Interviewer: The target is mitochondrial Rho GTPase 3 (MIRO3) from Arabidopsis thaliana: RKVVQCFVFGPKNAGKSALLNQFIGRSYDDDSNNNNGSTDEHYAVNMVKEPGVISDTDKTLVLKEVRIKDDGFMLSKEALAACDVAIFIYDSSDEYSWNRAVDMLAEVATIAKDSGYVFPCLMVAAKTDLDPFPVAIQESTRVTQDIGIDAPIPISSKLGDVSNLFRKILTAAEN

The starting nanobody, numbered sequentially, is: QLQLVESGGGLVQAGGSLRLSCTASGRTYSMGWFRQGPGKEREFVASISWSGGSTYYADSVKGRFTISRDNAKNTLYLQMNSLKSEDTAVYYCAADRTLYYSQWSDYDYWGKGTRVTVSS

Here is the predicted structure of the unmutated complex.
């Protein structure tokens, strides 16, 4: 697959916009480059390279931020047809953020099942440079195990911690 | 095996209120209420996400019924207000170990039901 569409869910202030900015800043420099796609509040586009690989295995990854409004998602059921991977970001220091992310996962999974769409879902624990909320690791491990998905992938808001996430997104899309 | 036990049914006058409870014997994720009226097929009433933040309601009960849950007690609630004679039914608690909670979900676990009779 040449282009991977990753939908980015998560409650307000969980780190969705920061992730998109890190994705662009990682491969593009505001000082010198406009060649890696657009930057706006909804999506980010970049190439993802594997270390030590010279071949044509590079992939274009599109991160689409799914915006939240008062009464639900700014996303139609039909738009999910384009999703190759869904990620659900939560603030690991905030139990409310975790609960909201689980609710979003439940809604998206329900819509996908009812519509016949199949794509992997990943949980992303953001802001791991802060103290996690009490029982966060135990609870998230239990819930992800119970529903049959991988344990949450940790990231921080600091540059460099997100390269592993992008590789995991591409790997999930290939399976 | 997960067991679900409903309570709170009874006889109530039209316009009145009842609160149903359903206690689960273990951890659940998706939960909902269904009902079966005399001579009718079982129909969806309401469902709720694991955290309690997302709910669905049948059109016939919107604005009158409120579903809620208390995960510390493994308990699901249905607050029924402004009851009508057509709400007369056996009410069933349903649960699953998935996050799937739509009104079209097939739930794996069911209680035995609690009867609600609304008199005119």
């Amino acid at each position: 697959r040449k282009v991977v569409q990753c939908f980015v869910f998560g409650p307000k202030n969980a780190g969705k916009s920061a992730l998109l900015n890190q994705f662009i800043g990682r491969s593009y420099d505001d000082d010198s480059n406009n060649n890696n796609g657009s930057t706006d509040e909804h999506y980010a586009v970049n190439m993802v390279k594997e270390p030590g690989v010279i071949s044509d295995t590079d992939k274009t990854l599109v991160l689409k931020e799914v915006r939240i409004k008062d009464d639900g998602f700014m996303l139609s059921k039909e738009a999910l047809a384009a999703c190759d991977v869904a990620i659900f970001i939560y603030d690991s220091s905030d139990e409310y953020s975790w609960n909201r992310a689980v609710d979003m996962l439940a809604e998206v999974a329900t819509i996908a099942k009812d519509s016949g769409y199949v794509f992997p879902c990943l949980m992303v624990a953001a802001k791991t440079d802060l103290d996690p909320f009490p029982v966060a690791i135990q609870e998230s491990t239990r819930v992800t195990q119970d529903i049959g998905i991988d344990a949450p992938i940790p990231i921080s808001s600091k540059l460099g911690d997100v390269s592993n996430l992008f590789r995991k997104i591409l790997t999930a899309a290939e399976n | 095996q997960l067991q679900l036990v409903e309570s709170g049914g009874g006889l109530v006058q039209a316009g009145g209120s009842l609160r149903l409870s359903c206690t689960a014997s273990g951890r659940t994720y998706s939960m909902g209420w269904f009902r079966q009226g005399p001579g009718k097929e079982r129909e969806f009433v309401a469902s709720i996400s694991w955290s309690g933040g997302s709910t669905y309601y049948a059109d016939s009960v919107k604005g009158r019924f409120t579903i809620s849950r208390d995960n510390a007690k493994n308990t699901l609630y249905l607050q029924m207000n402004s009851l009508k004679s057509e709400d007369t039914a056996v009410y069933y608690c349903a649960a699953d170990r998935t996050l799937y909670y739509s009104q079209w979900s097939d739930y794996d676990y069911w209680g035995k039901g609690t009867r609600v009779t609304v008199s005119s």

Designer: All structures and binding effects discussed here are computed predictions, not laboratory measurements.

Interviewer: The first candidate makes the binder replacements S30->A and T98->S. What happens?

Designer: The starting design has no reliable placement on the target, so the old contacts are unknown. Predicted binding is reduced. The candidate cannot be placed either, leaving no structural explanation, and the start remains the reference.

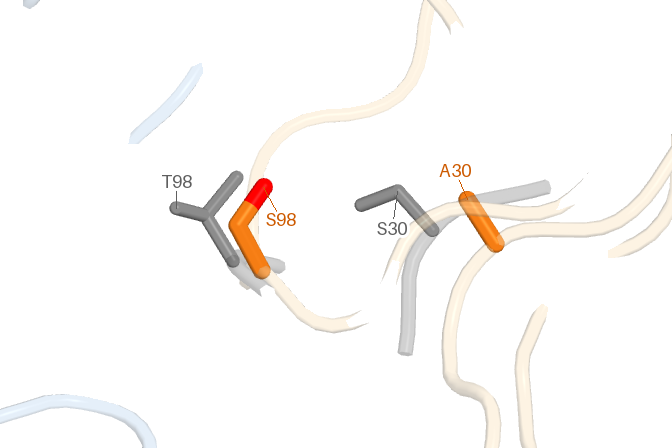
Binder replacements S30->A and T98->S, with old side chains gray and new ones orange; target residues, blue when drawn, are too distant here. The close-ups each come from a single predicted structure, whose polar contacts are dashed; only those that persist from model to model count as bonds in the text.

Interviewer: What about T98->S with L99->M?

Designer: Again the old contacts are unknown. This pair comes out behind in the prediction and is dropped, still without a trustworthy pose to interpret.

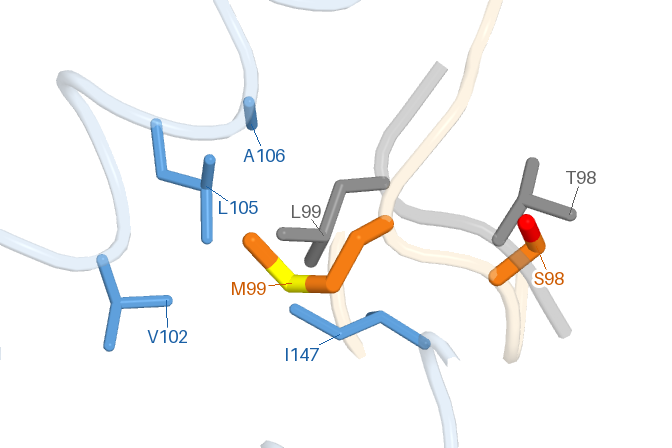
Binder L99->M and T98->S, with target V102, L105, A106 and I147.

Interviewer: And S30->A, D96->S, T98->S and L99->I together?

Designer: Predicted binding is improved, making this the reference. A pose emerges, with binder I99 against the target's hydrophobic L105, A106 and I147; the other three make no consistent contact. Since S30->A and T98->S lose as a pair, D96->S or L99->I probably matters, but neither is isolated.

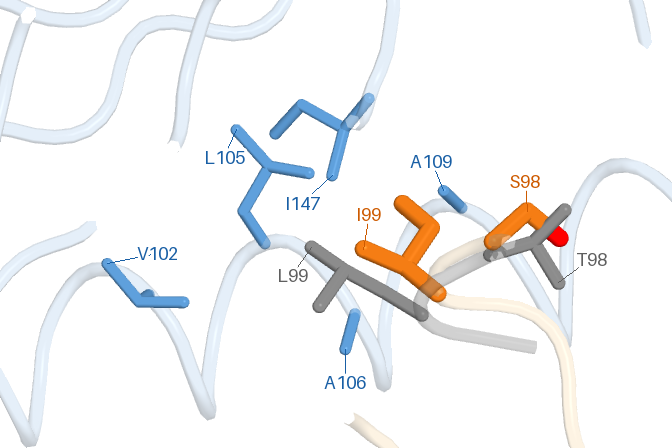
Binder L99->I and T98->S, with target L105, A106 and I147.

Interviewer: Next come Y100->S and Q103->R.

Designer: Binder Y100 rests on target A109, T110 and K113, while binder Q103 grazes target D114. The pair is computed to be unfavorable and is discarded. The pose becomes uncertain again, plausibly because serine cannot replace the ring's broad surface, though arginine may contribute.

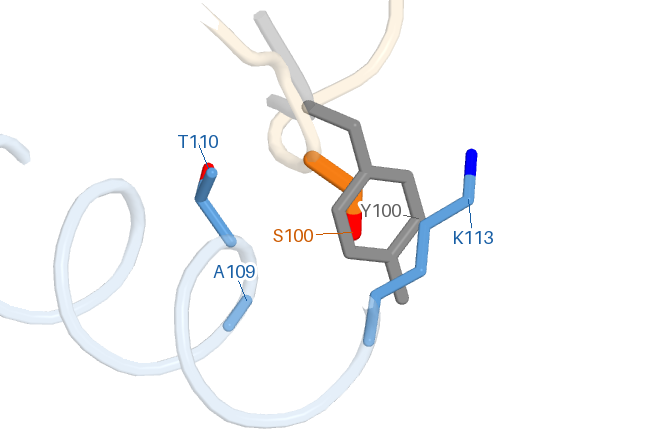
Binder Y100->S, with target A109, T110 and K113.

Interviewer: How do W50->Y and I99->L fare?

Designer: Binder W50 touches target V102, and I99 occupies the hydrophobic patch. The predicted effect is positive, and both are kept. The restored leucine touches the same residues as isoleucine. Tyrosine retains target V102, adds V143 and hydrogen-bonds to E139, while binder S51 gains contact with target N99. A ring with a hydroxyl may suit this partly greasy, partly acidic surface, although the replacements cannot be separated.

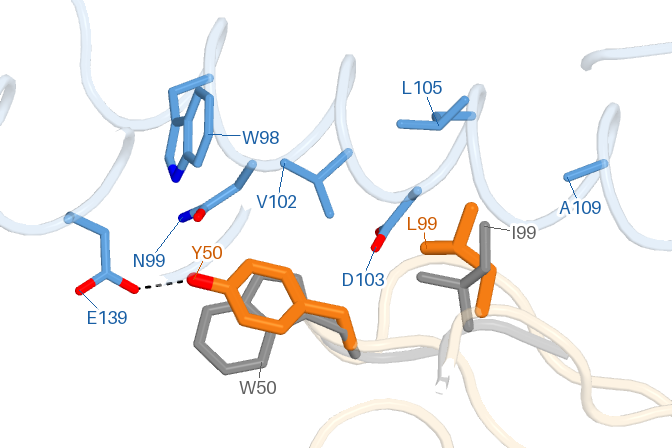
Binder I99->L and W50->Y, with target V102, L105 and E139.

Interviewer: What do A30->V and Y109->S do?

Designer: Neither old residue has a regular target partner. The pair is predicted to be harmful, so the reference stands. The new residues also lack partners. Binder L99 gains a backbone hydrogen bond to target T110, but binder Y50 loses target V143, suggesting an indirect effect.

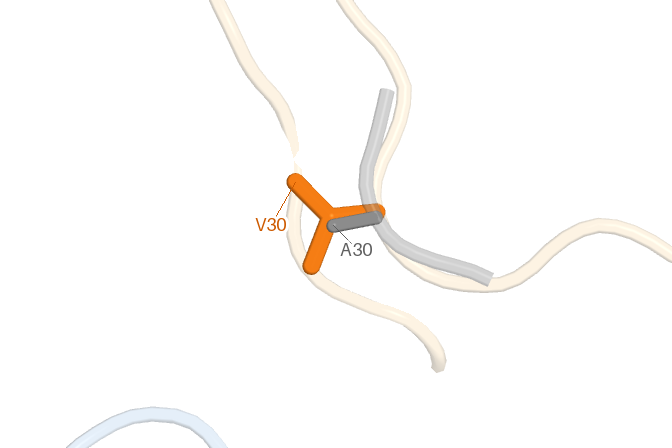
Binder A30->V, with no target residue close enough to draw.

Interviewer: Consider Q103->K, S105->E and Y109->S.

Designer: Of these, only Q103 reaches the target, brushing its D114. Predicted binding is essentially unchanged, and none is adopted. Lysine also merely brushes that aspartate, so the opposite charges apparently form no useful pair, and the other two stay out of contact.

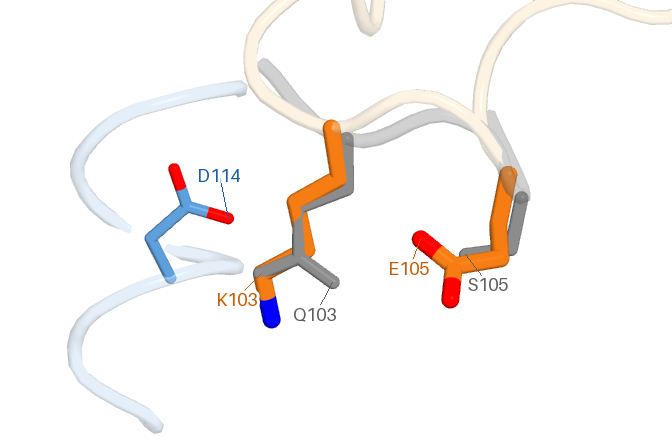
Binder Q103->K and S105->E, with target D114.

Interviewer: And Y56->K alone?

Designer: The tyrosine lightly touches target E107. Replacing it is predicted to be harmless but no gain, so the reference stays. Lysine finds no lasting partner despite the nearby acid. Binder Y29 gains target I147 while binder Y101 loses target E107 and T110, shifts that may cancel.

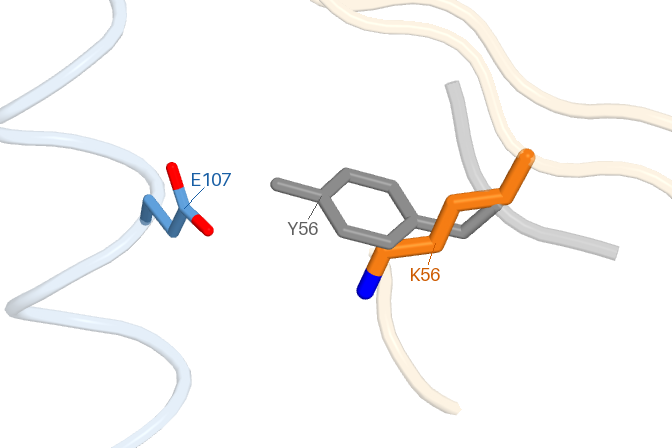
Binder Y56->K, with target E107.

Interviewer: What about reversing a charge with R27->D?

Designer: Binder R27 forms a salt bridge with target E139 and lies against the target's like-charged R142. The predicted effect is negative, and arginine stays. Aspartate bridges to R142 instead but sits near E139, exchanging one repulsion for another. Binder S49 also loses contact with target D103, and binder Y101 with target E107 and T110, so the cost may be a wider loosening.

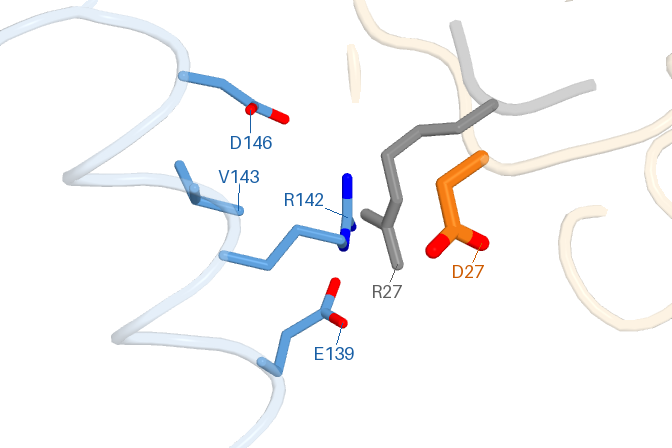
Binder R27->D, with target E139, R142, V143 and D146.

Interviewer: The next candidate has W104->H.

Designer: That tryptophan has no persistent target contact. The candidate comes out slightly ahead in the prediction and becomes the reference. Histidine has none either, so contacts do not explain the gain.

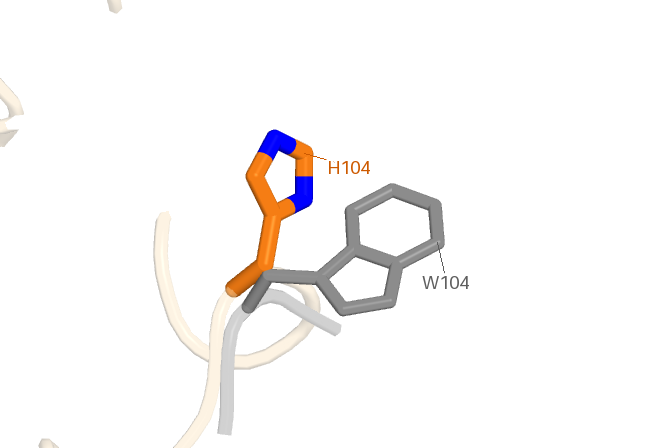
Binder W104->H, with no target residue within drawing range.

Interviewer: Then S47->R, R97->Q and Y109->S?

Designer: Only R97 meets the target, faintly, at D146. Predicted binding is slightly improved, and all three carry forward. None of the new residues holds a target contact. Binder L99 gains target A109 and a backbone bond to T110. Binder Y50 gains a backbone bond to target D103 as binder G53 loses one, and gives up target W98 and V143. The benefit looks indirect, with no single cause identifiable.

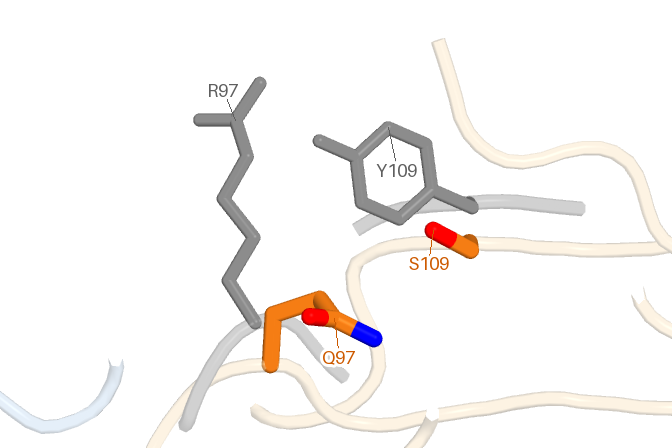
Binder R97->Q and Y109->S, with no target residue near enough to show.

Interviewer: What follows from S51->H and H104->P?

Designer: Binder S51 touches target N99 and bonds to D103 through both side chain and backbone; H104 has no partner. The pair is computed to be favorable and is kept. Binder H51 hydrogen-bonds to N99, lies against both target residues and retains the backbone bond. Binder G52 and G53 add backbone bonds to D103, though binder L99 loses its T110 bond and I147 contact. Histidine may seat its loop better around the aspartate, but proline, while out of contact, could help indirectly.

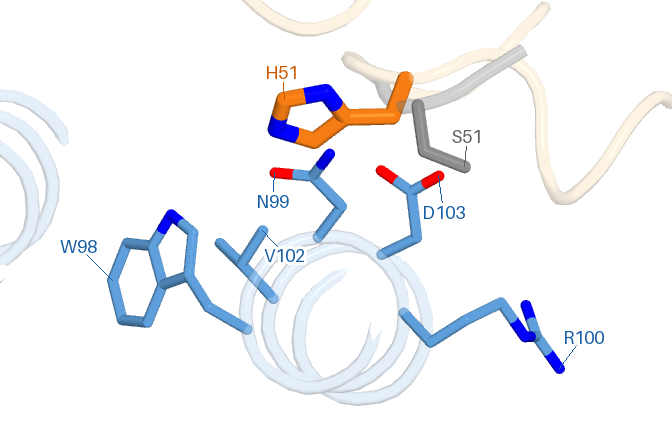
Binder S51->H, with target N99, V102 and D103.

Interviewer: Suppose H51->S comes with S98->H.

Designer: Binder H51 holds target N99 and D103, and binder S98 skims target I147. Predicted binding is reduced, so neither is retained. Serine recovers its earlier contacts, and the new histidine finds none. Hydrogen bonds appear elsewhere, to target E139, R100 and K69, but both glycine bonds to D103 vanish. That supports a link between binder H51 and loop seating, without clearing S98->H.

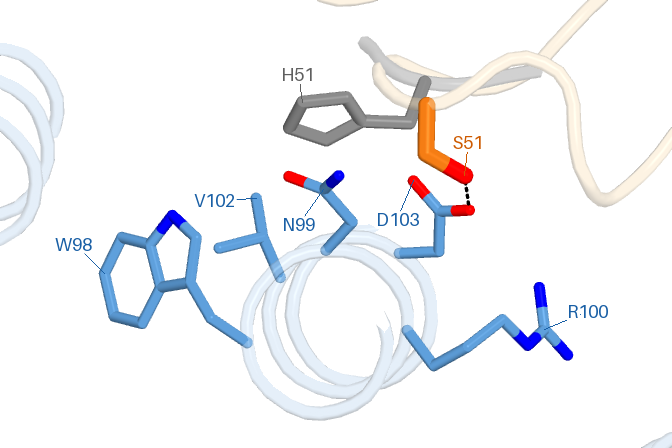
Binder H51->S, with target N99, R100 and D103.

Interviewer: How about G26->E, Y50->F and H51->Y?

Designer: Binder G26 has no partner, Y50 makes a backbone bond to target D103, and H51 holds target N99 and D103. The predicted effect is about neutral, leaving the reference in place. Phenylalanine meets target V102, A106, V143 and I147, and the new tyrosine hydrogen-bonds to target W98 and E139. However, binder Y29 loses V143 and I147, and binder D106 approaches the target's like-charged D114. The rings may be redistributing contact more than adding it. Glutamate stays unengaged.

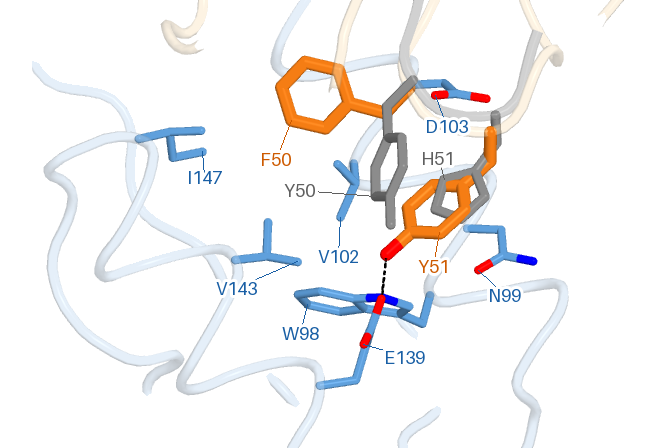
Binder H51->Y and Y50->F, with target W98, V102, E139, V143 and I147.

Interviewer: And G26->E with A30->M?

Designer: Neither old residue consistently touches the target. The pair is predicted to be slightly helpful and is adopted. Methionine reaches target A106, while glutamate remains free. Binder L99 gives up A106 but gains target I149 and the T110 backbone bond, and binder H51 loses its packing against target D103. Methionine's long, flexible chain plausibly fills a gap, though it is never tried alone.

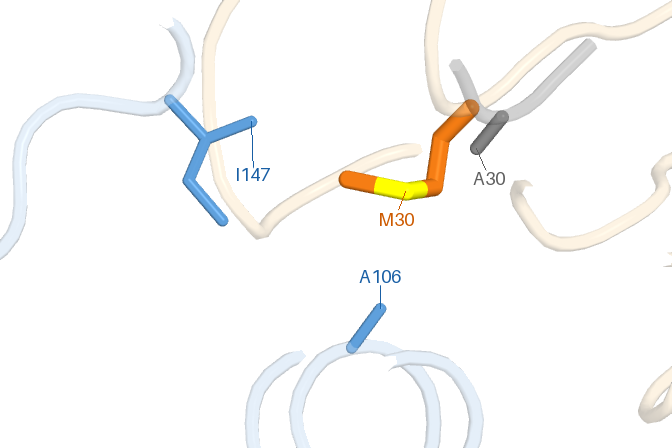
Binder A30->M, with target A106 and I147.

Interviewer: Which design is best overall?

Designer: That last candidate, which is predicted to be far ahead of the start and has a confidently modelled interface: QLQLVESGGGLVQAGGSLRLSCTASERTYMMGWFRQGPGKEREFVARISYHGGSTYYADSVKGRFTISRDNAKNTLYLQMNSLKSEDTAVYYCAASQSLYYSQPSDYDSWGKGTRVTVSS

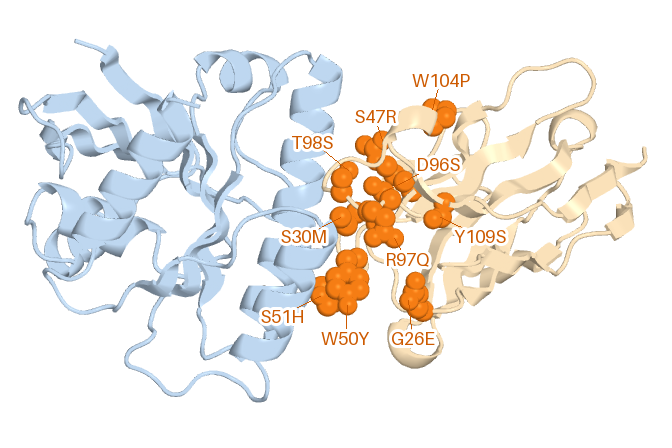
The final complex, with target pale blue, binder pale orange and side chains differing from the start as orange spheres.

Interviewer: So what does this target want from a binder?

Designer: The predictions favor nonpolar and aromatic cover for its helices. Binder position 99 suits leucine or isoleucine against target L105 and I147, with methionine at binder position 30 reaching target A106. Binder tyrosines extend that cover: Y29 over target V143, D146 and I147, Y100 over target A109 and K113, and Y101 over target A106 and T110.

They also favor hydrogen bonds around target D103 from binder residues 49 to 53, with rings at 50 and 51 and glycine backbones at 52 and 53. Further polar links join binder R27 to target E139, and likewise S54 to E107, S102 to D114 and D106 to K113, though only R27 among these is varied.

The predictions argue against aspartate at binder position 27 and, less cleanly because other replacements come along, against serine at 51 or 100. Lysine placed near a target acid, at binder position 56 or 103, brings no computed benefit.